Target, a YchJ-like middle NTF2-like domain-containing protein from Corynebacterium (possibly just one domain of it): MSNQVTACPCMTSLPFHECCQPLINFSKIAPTATALMRSRFTAFAIGNPQYLAATWHPLTRPTDLELDPALVWTRLIVHDSTQGGLLDTEGTVDFTACYEFEGSRGKHHERSHFTRVEGLWTYVNGIVT

Starting antibody Fv: VH: QVQLQQSGPRLVRPSQTLSLTCAISGDGSSIRYYAWSWIRQSPSRGLEWLGRTEQYWPPSNEYAVSVKSRITVNPDTSRNQFTLQLNSVTPEDTALYYCARGVQDGHITVFDYWGQGTLVTVSS VL: QSALTQPASVSGSPGQSITISCTGTSSDIGDYNYVTWYQQHPDKAPKVLLYYDNERASGVSSRFSGSKSGNTASLTISGLQAEDQADYHCSSVWDNDITVFGGGTKLTVL

Predicted complex (target, then binder):
Amino acid sequence: MSNQVTACPCMTSLPFHECCQPLINFSKIAPTATALMRSRFTAFAIGNPQYLAATWHPLTRPTDLELDPALVWTRLIVHDSTQGGLLDTEGTVDFTACYEFEGSRGKHHERSHFTRVEGLWTYVNGIVT
Amino acid sequence: QVQLQQSGPRLVRPSQTLSLTCAISGDGSSIRYYAWSWIRQSPSRGLEWLGRTEQYWPPSNEYAVSVKSRITVNPDTSRNQFTLQLNSVTPEDTALYYCARGVQDGHITVFDYWGQGTLVTVSS
Amino acid sequence: QSALTQPASVSGSPGQSITISCTGTSSDIGDYNYVTWYQQHPDKAPKVLLYYDNERASGVSSRFSGSKSGNTASLTISGLQAEDQADYHCSSVWDNDITVFGGGTKLTVL
């Protein structure tokens, strides 16, 4: 966890400690599906599987989540969303996550589905293209 | 649907403690993941937010300056309820008391479910 | 904590438009604070009408709209109907996540 001002990996232009860090530290919860999706990208980028498991829908959560340290997430582009607002209980986010793996660059494009479980936004699943 | 059911005494003597309970029931709501507030209403002051509890890790509470020295909001996650304690009441604390669920993002709080209200009279 | 200022009462005839104001300081209502409007019928708890200044809650008629200019938010009700007769409250979040309400406005439909 950084004690210095660093840009948030989720590409909001905010410092990490003002953007995703409070969410990942469980000091606050994500108010929208897009905020959750950005925080989960950040958790992948910094290697925090505890946050990913906690924000995964119980019915779709992997039983043994391990992150590959050789996979480096470098950039997030949020394209679009439907619903997922403050008073909604369901929403989708369309995004591209860029990565580097063993010197090669790649992209992961997904339209992800999110629902609130007892008030907490959670990742359900998505369509990868 | 979420329901908030209030209980507690309707008459309290001056200098005593007002205690109210809000029980939360219905699909998809637990005390843990929303903000939970007490709000009171009187003809002279209208609606007045008193305080809230949030049960993330770590839990936190915030209180209105006007009552901060006398108020406690206590969550009870095992019973899915939360309470108001307001110490040293005076007749100026006579009001209709509501509990409410808050949804918030740091720039807005919206109270989307409310209890039925409890009219509390403070009188000797 | 600061209180928001609303007119004590407003009135209008069916079919007309009316506007209810809600004024605070720059710490209450401004670029970084959003206003929520509630409707309250007699003997009922308040109900959300608008949030984020002008977003309607589910099931709220498009006759209800909101705006904000400077430190004043406004609720406008067009095509006034008898069922609109109620109390209307504004709220915002003041510094350190403290909720503040306006004094409330009684709308009478003549």

The site is mostly loops and spans three stretches: Phe26 to Pro31, the hydrophobic pair Leu86 and Leu87, and the strand ends and turn from Arg116 to Leu120. Target residues have no prefix, while binder residues carry H: (heavy) or L: (light) and are numbered sequentially along each chain. All structures here are predicted, and the binding outcomes are computed from them rather than measured.

## Candidate 1

With H:p.Tyr33Ile and H:p.Tyr56Trp, the Fv is predicted to bind more weakly than the parent sequence, meaning the best design so far. In the parent, H:Tyr33 in CDR-H1 rests against Glu118, Gly119 and Leu120, and H:Tyr56 in CDR-H2 against Lys28 and Ile29. The mutant cannot be placed reliably. Losing one ring or enlarging the other could spoil the fit.

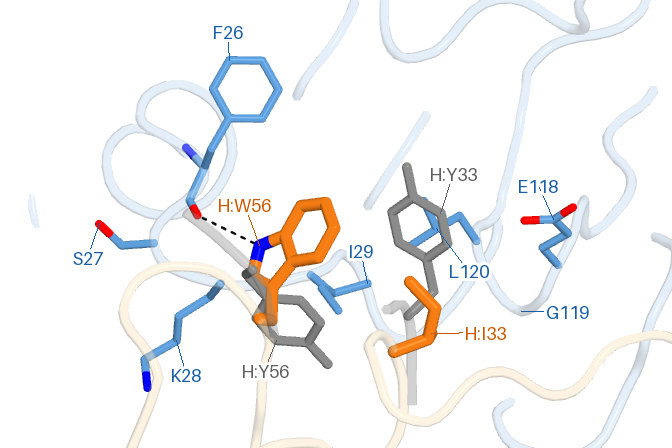
H:p.Tyr33Ile and H:p.Tyr56Trp near Lys28, Ile29 and Glu118 to Leu120, with old side chains gray, new ones orange and target residues blue. Here and below, any dashes link polar atoms that lie close in one sampled model; the text goes by what most predictions agree on, which may be fewer bonds.

## Candidate 2

Combining H:p.Tyr56Gln and H:p.Ile108Ala makes the modelled interaction much weaker. Glutamine replaces the ring covering Lys28 and Ile29, while alanine trims a CDR-H3 side chain that only grazes Leu86. No convincing complex results, possibly because too much nonpolar surface is lost.

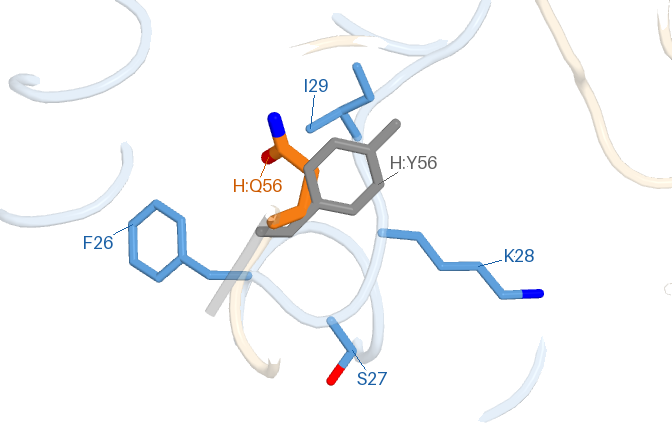
H:p.Tyr56Gln beside Phe26 to Ile29, with the variant overlaid on the parent's pose.

## Candidate 3

For H:p.Tyr56Phe plus H:p.Val103Ile, predicted affinity decreases sharply. Both look conservative: one removes a hydroxyl near Lys28 and Ile29, and the other adds a carbon where CDR-H3 meets Leu86 and Leu87. Yet the binding mode becomes uncertain, and the pair alone cannot show which mutation matters.

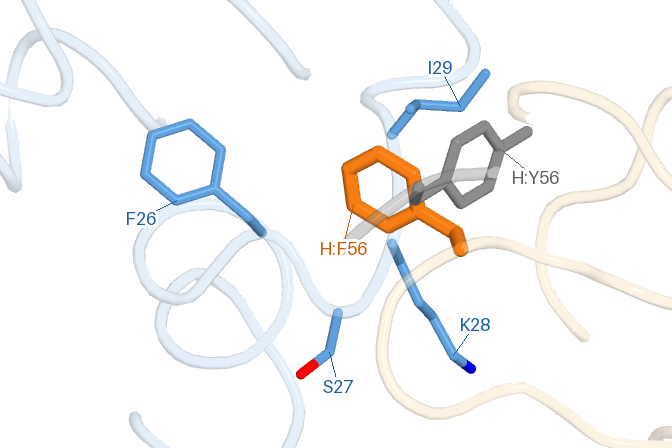
H:p.Tyr56Phe alongside Phe26, Ser27, Lys28 and Ile29.

## Candidate 4

The H:p.Gln104Lys mutant is predicted to bind more tightly and becomes the parent sequence. Both residues only brush Pro31 and Leu86, so their own contacts do not explain the gain. Elsewhere in CDR-H3, H:Asp112 now meets Leu87, which suggests an indirect effect on how the loop sits.

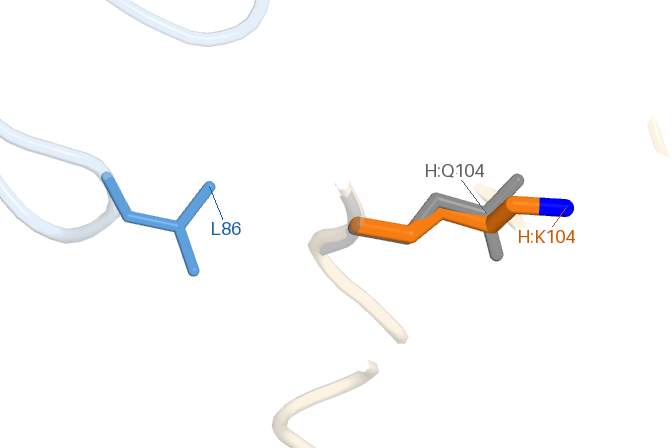
H:p.Gln104Lys shown with Leu86.

## Candidate 5

On its own, H:p.Tyr56Phe leaves predicted affinity about the same and is not kept. Tyrosine contacts Phe26, Lys28 and Ile29 in this parent, whereas phenylalanine retains only Ile29. A ring against that isoleucine appears sufficient without the hydroxyl.

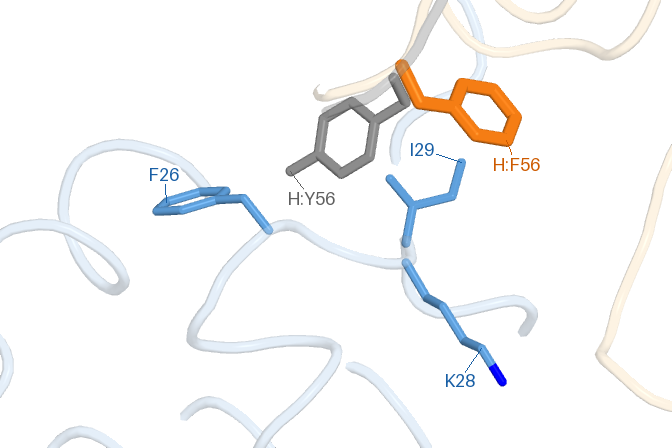
H:p.Tyr56Phe next to Phe26, Lys28 and Ile29.

## Candidate 6

H:p.Asp112Tyr makes the Fv far less likely to bind, by the model. The aspartate lies against Leu87, and the tyrosine variant has no dependable docking geometry. A ring might seem a natural partner for leucine, but it may be too bulky here, or the loop may rely on aspartate for its shape.

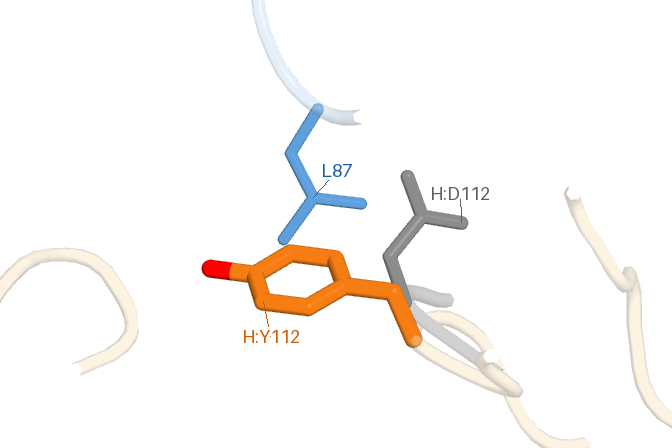
H:p.Asp112Tyr shown with Leu87.

## Candidate 7

After H:p.Trp57Ile, the modelled interaction is essentially unchanged, and the parent sequence stays. The CDR-H2 tryptophan leans on Phe26, while isoleucine merely skims Phe26 and Ser27. The large indole therefore seems to contribute little overall.

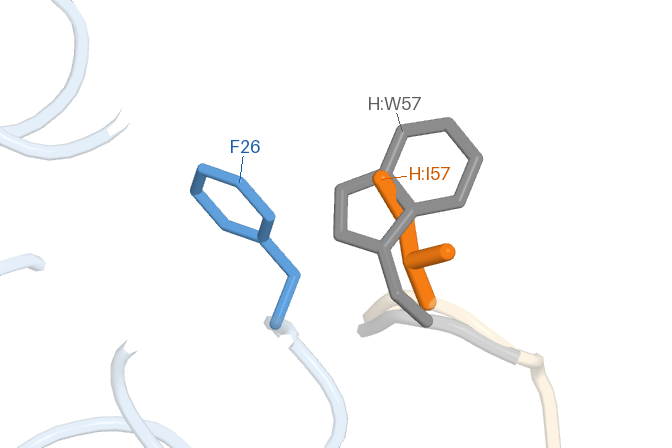
H:p.Trp57Ile beside Phe26.

## Candidate 8

When H:p.Gly28Ala joins H:p.Tyr34Phe, predicted affinity decreases. The contacts do not reveal why: H:Ala28 grazes Glu118 and Gly119 just as glycine does, and H:Phe34 still sits on Gly119. Glycine's backbone freedom or the tyrosine hydroxyl may help shape CDR-H1.

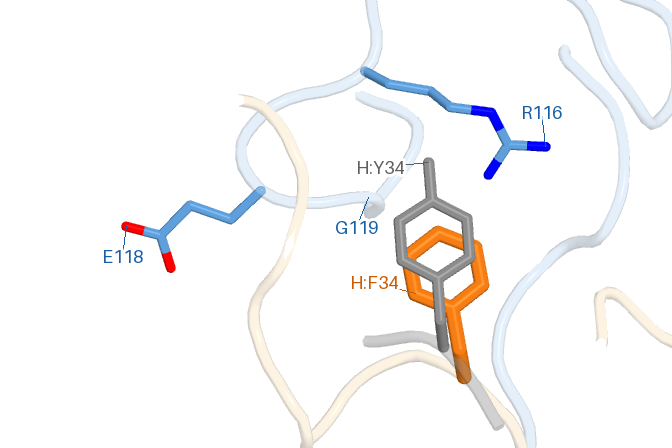
H:p.Tyr34Phe near Arg116, Glu118 and Gly119.

## Candidate 9

An Fv carrying L:p.Tyr51Arg and L:p.Tyr52Thr is predicted to bind much more weakly. In the parent, framework residue L:Tyr51 covers Leu87 and CDR-L2 residue L:Tyr52 covers Leu86. The mutant's placement is unresolved. A charged side chain and a short polar one are probably poor substitutes for rings that shield leucines from water.

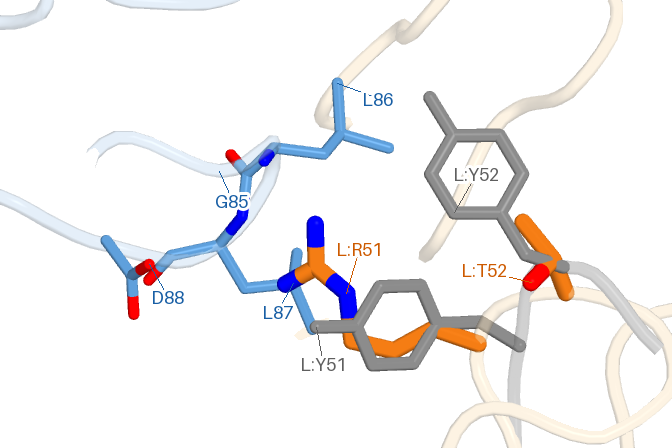
L:p.Tyr51Arg and L:p.Tyr52Thr near Leu86 and Leu87, with the variant superimposed on the parent's pose.

## Candidate 10

With H:p.Val103Ile alone, the modelled interaction gets far weaker. Valine nestles against Leu86 and Leu87, but isoleucine yields no trustworthy complex. This points to the same mutation as the likely problem in candidate 3, and suggests that this parent has trouble accommodating the extra carbon.

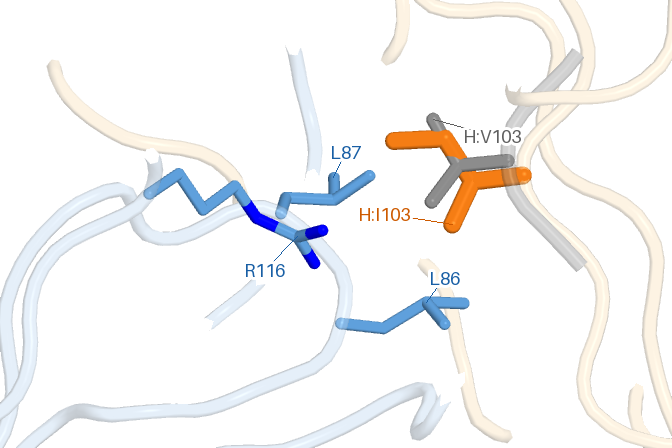
H:p.Val103Ile with Leu86, Leu87 and Arg116.

## Candidate 11

Together, H:p.Ser30Asp and H:p.Arg32Ile cause a large drop in predicted affinity. H:Ser30 touches Glu118 in the parent, H:Arg32 has no consistent partner, and the mutant cannot be positioned with confidence. Adding a negative charge and removing a positive one near a glutamate could cause repulsion, though neither mutation is tested separately.

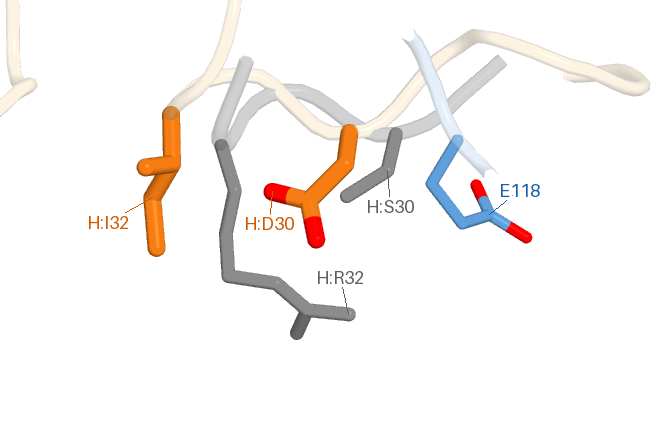
H:p.Ser30Asp and H:p.Arg32Ile shown with Glu118.

## Candidate 12

Pairing H:p.Tyr33Arg with L:p.Tyr52Phe makes binding much less likely, by the model. The parent's H:Tyr33 spans Ile29, Glu118, Gly119 and Leu120, while L:Tyr52 meets Leu86. The mutant gives no reliable contacts to compare. Losing a ring that links two target stretches seems the larger disturbance, but the light-chain hydroxyl could also matter.

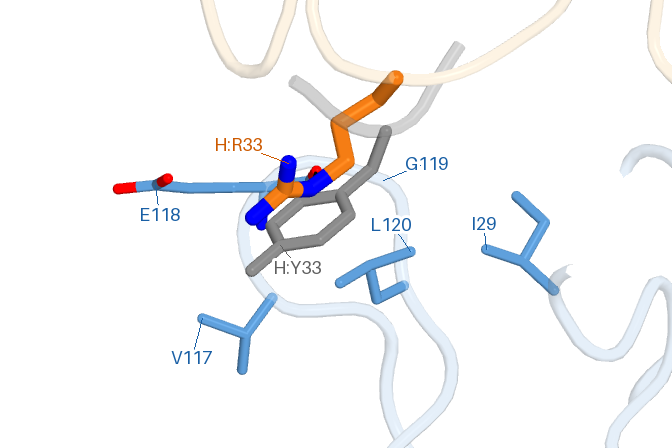
H:p.Tyr33Arg near Ile29 and Val117 to Leu120.

## Candidate 13

With H:p.Gly106Asp and L:p.Trp94Glu, predicted affinity increases, and both enter the parent sequence. H:Gly106 has no stable target contact, whereas H:Asp106 forms a salt bridge with Lys28. In CDR-L3, neither L:Trp94 nor L:Glu94 consistently reaches the target. The new charge pair is a plausible explanation, although the gain belongs to the two mutations jointly.

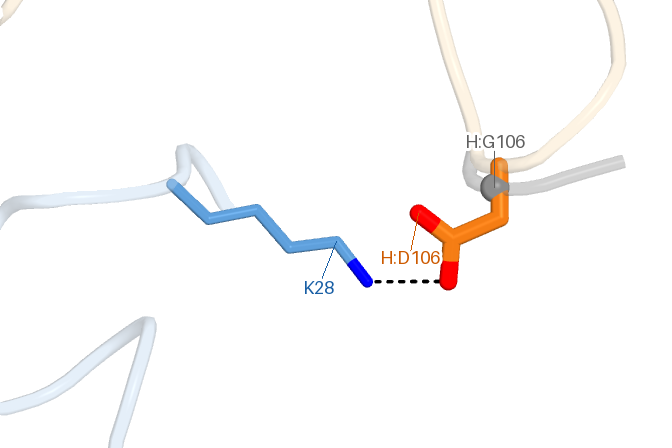
H:p.Gly106Asp shown with Lys28.

## Candidate 14

On this parent, H:p.Tyr56Phe plus H:p.Val103Ile leaves predicted affinity roughly level, and neither is kept. H:Phe56 retains Ile29 but loses Lys28. H:Ile103 contacts both leucines as valine does, while H:Asp112 loses its contact with Leu87. The contrast with candidate 3 shows that background matters: perhaps the mutations acquired since then steady the complex enough to absorb the added bulk.

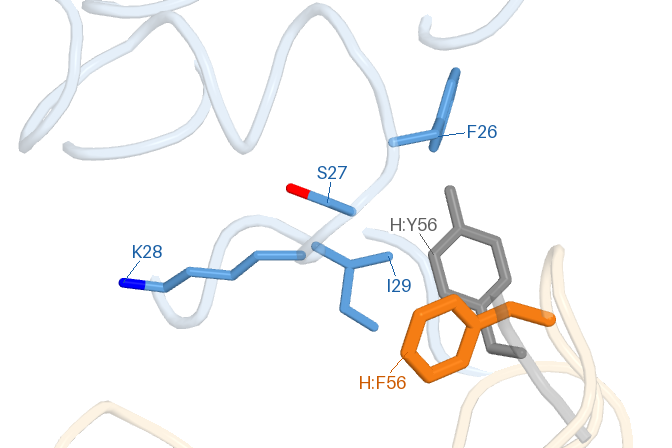
H:p.Tyr56Phe beside the stretch from Phe26 to Ile29.

## Candidate 15

Applied singly to the same parent, H:p.Tyr56Phe makes little difference to the modelled interaction, so tyrosine stays. Phenylalanine now reaches Phe26 and Ser27 as well as tyrosine's partners, Lys28 and Ile29. Touching more residues does not necessarily mean tighter predicted binding.

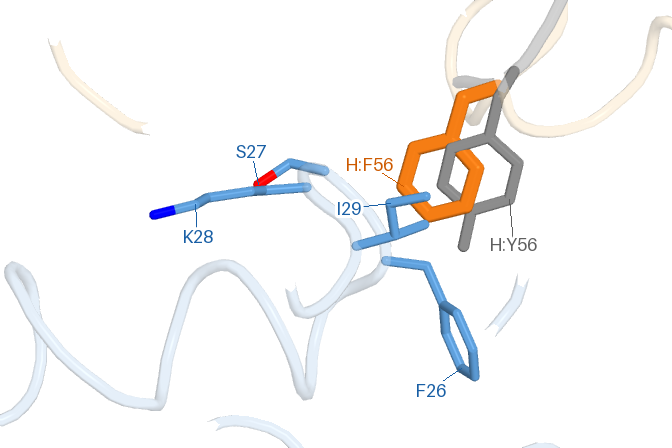
H:p.Tyr56Phe with Phe26, Ser27, Lys28 and Ile29.

## Candidate 16

The H:p.Ser29Lys mutant is predicted to bind about as tightly as the parent and is not carried forward. Serine lightly touches Glu118, and lysine finds no lasting partner. An opposite charge nearby does not guarantee a salt bridge, particularly on a flexible side chain.

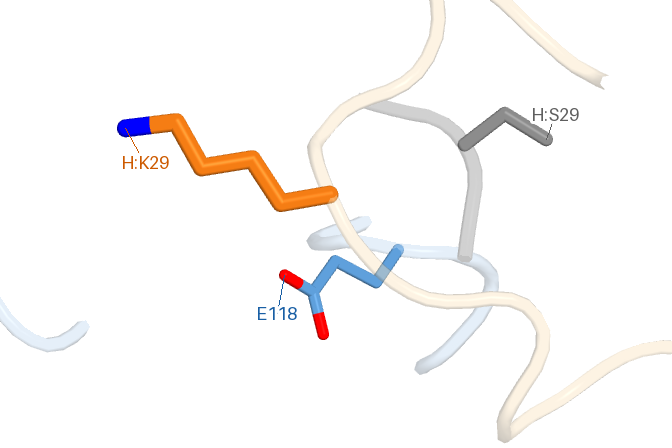
H:p.Ser29Lys near Glu118, with the parent binder overlaid on the variant's pose.

## Candidate 17

With H:p.Trp57Gly, the modelled interaction gets stronger, and the mutation is kept. Tryptophan only brushes Phe26 and Ser27 in this parent, and glycine just grazes Phe26. Elsewhere, H:Ser30 gains a backbone-to-backbone hydrogen bond with Glu118. Since isoleucine is neutral on an earlier parent, it may take glycine's flexibility or its lack of a side chain to let the loops settle this way.

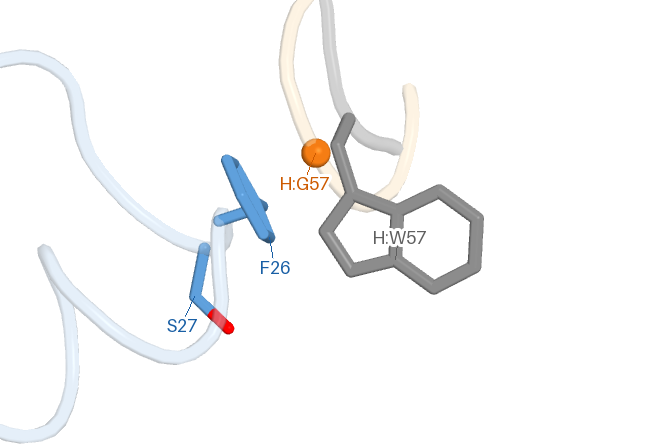
H:p.Trp57Gly next to Phe26 and Ser27.

## The resulting design

Candidate 17 ranks best overall: VH: QVQLQQSGPRLVRPSQTLSLTCAISGDGSSIRYYAWSWIRQSPSRGLEWLGRTEQYGPPSNEYAVSVKSRITVNPDTSRNQFTLQLNSVTPEDTALYYCARGVKDDHITVFDYWGQGTLVTVSS VL: QSALTQPASVSGSPGQSITISCTGTSSDIGDYNYVTWYQQHPDKAPKVLLYYDNERASGVSSRFSGSKSGNTASLTISGLQAEDQADYHCSSVEDNDITVFGGGTKLTVL

It carries H:p.Trp57Gly, H:p.Gln104Lys, H:p.Gly106Asp and L:p.Trp94Glu. It is predicted to bind far more tightly than the starting Fv, with a confidently modelled interface.

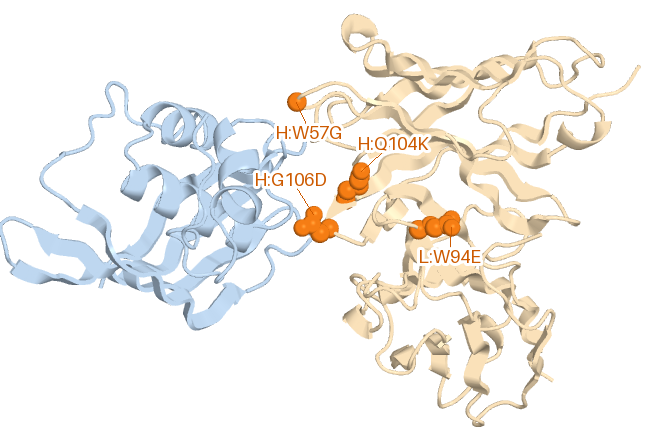
The whole final complex, with the target pale blue, the binder pale orange and side chains that differ from the start as orange spheres.

## What this target wants

Around Leu86 and Leu87, the predictions favor close nonpolar packing from H:Val103, H:Val110, L:Tyr51 and L:Tyr52, with the compact H:Asp112 alongside. At the Glu118 turn, they favor the rings of H:Tyr33 and H:Tyr34 and a small, neutral H:Ser30. Along Phe26 to Pro31, they favor H:Tyr56 or H:Phe56 against Ile29, followed by H:Gly57, with H:Asp105 on Pro31 and an acidic H:Asp106 facing Lys28.

The predictions argue against tyrosine in place of H:Asp112, and they tolerate H:Ile103 only in the later background. On the less direct evidence of paired mutations, they also discourage replacing the interface tyrosines with nonaromatic residues or making CDR-H1 more negative beside Glu118.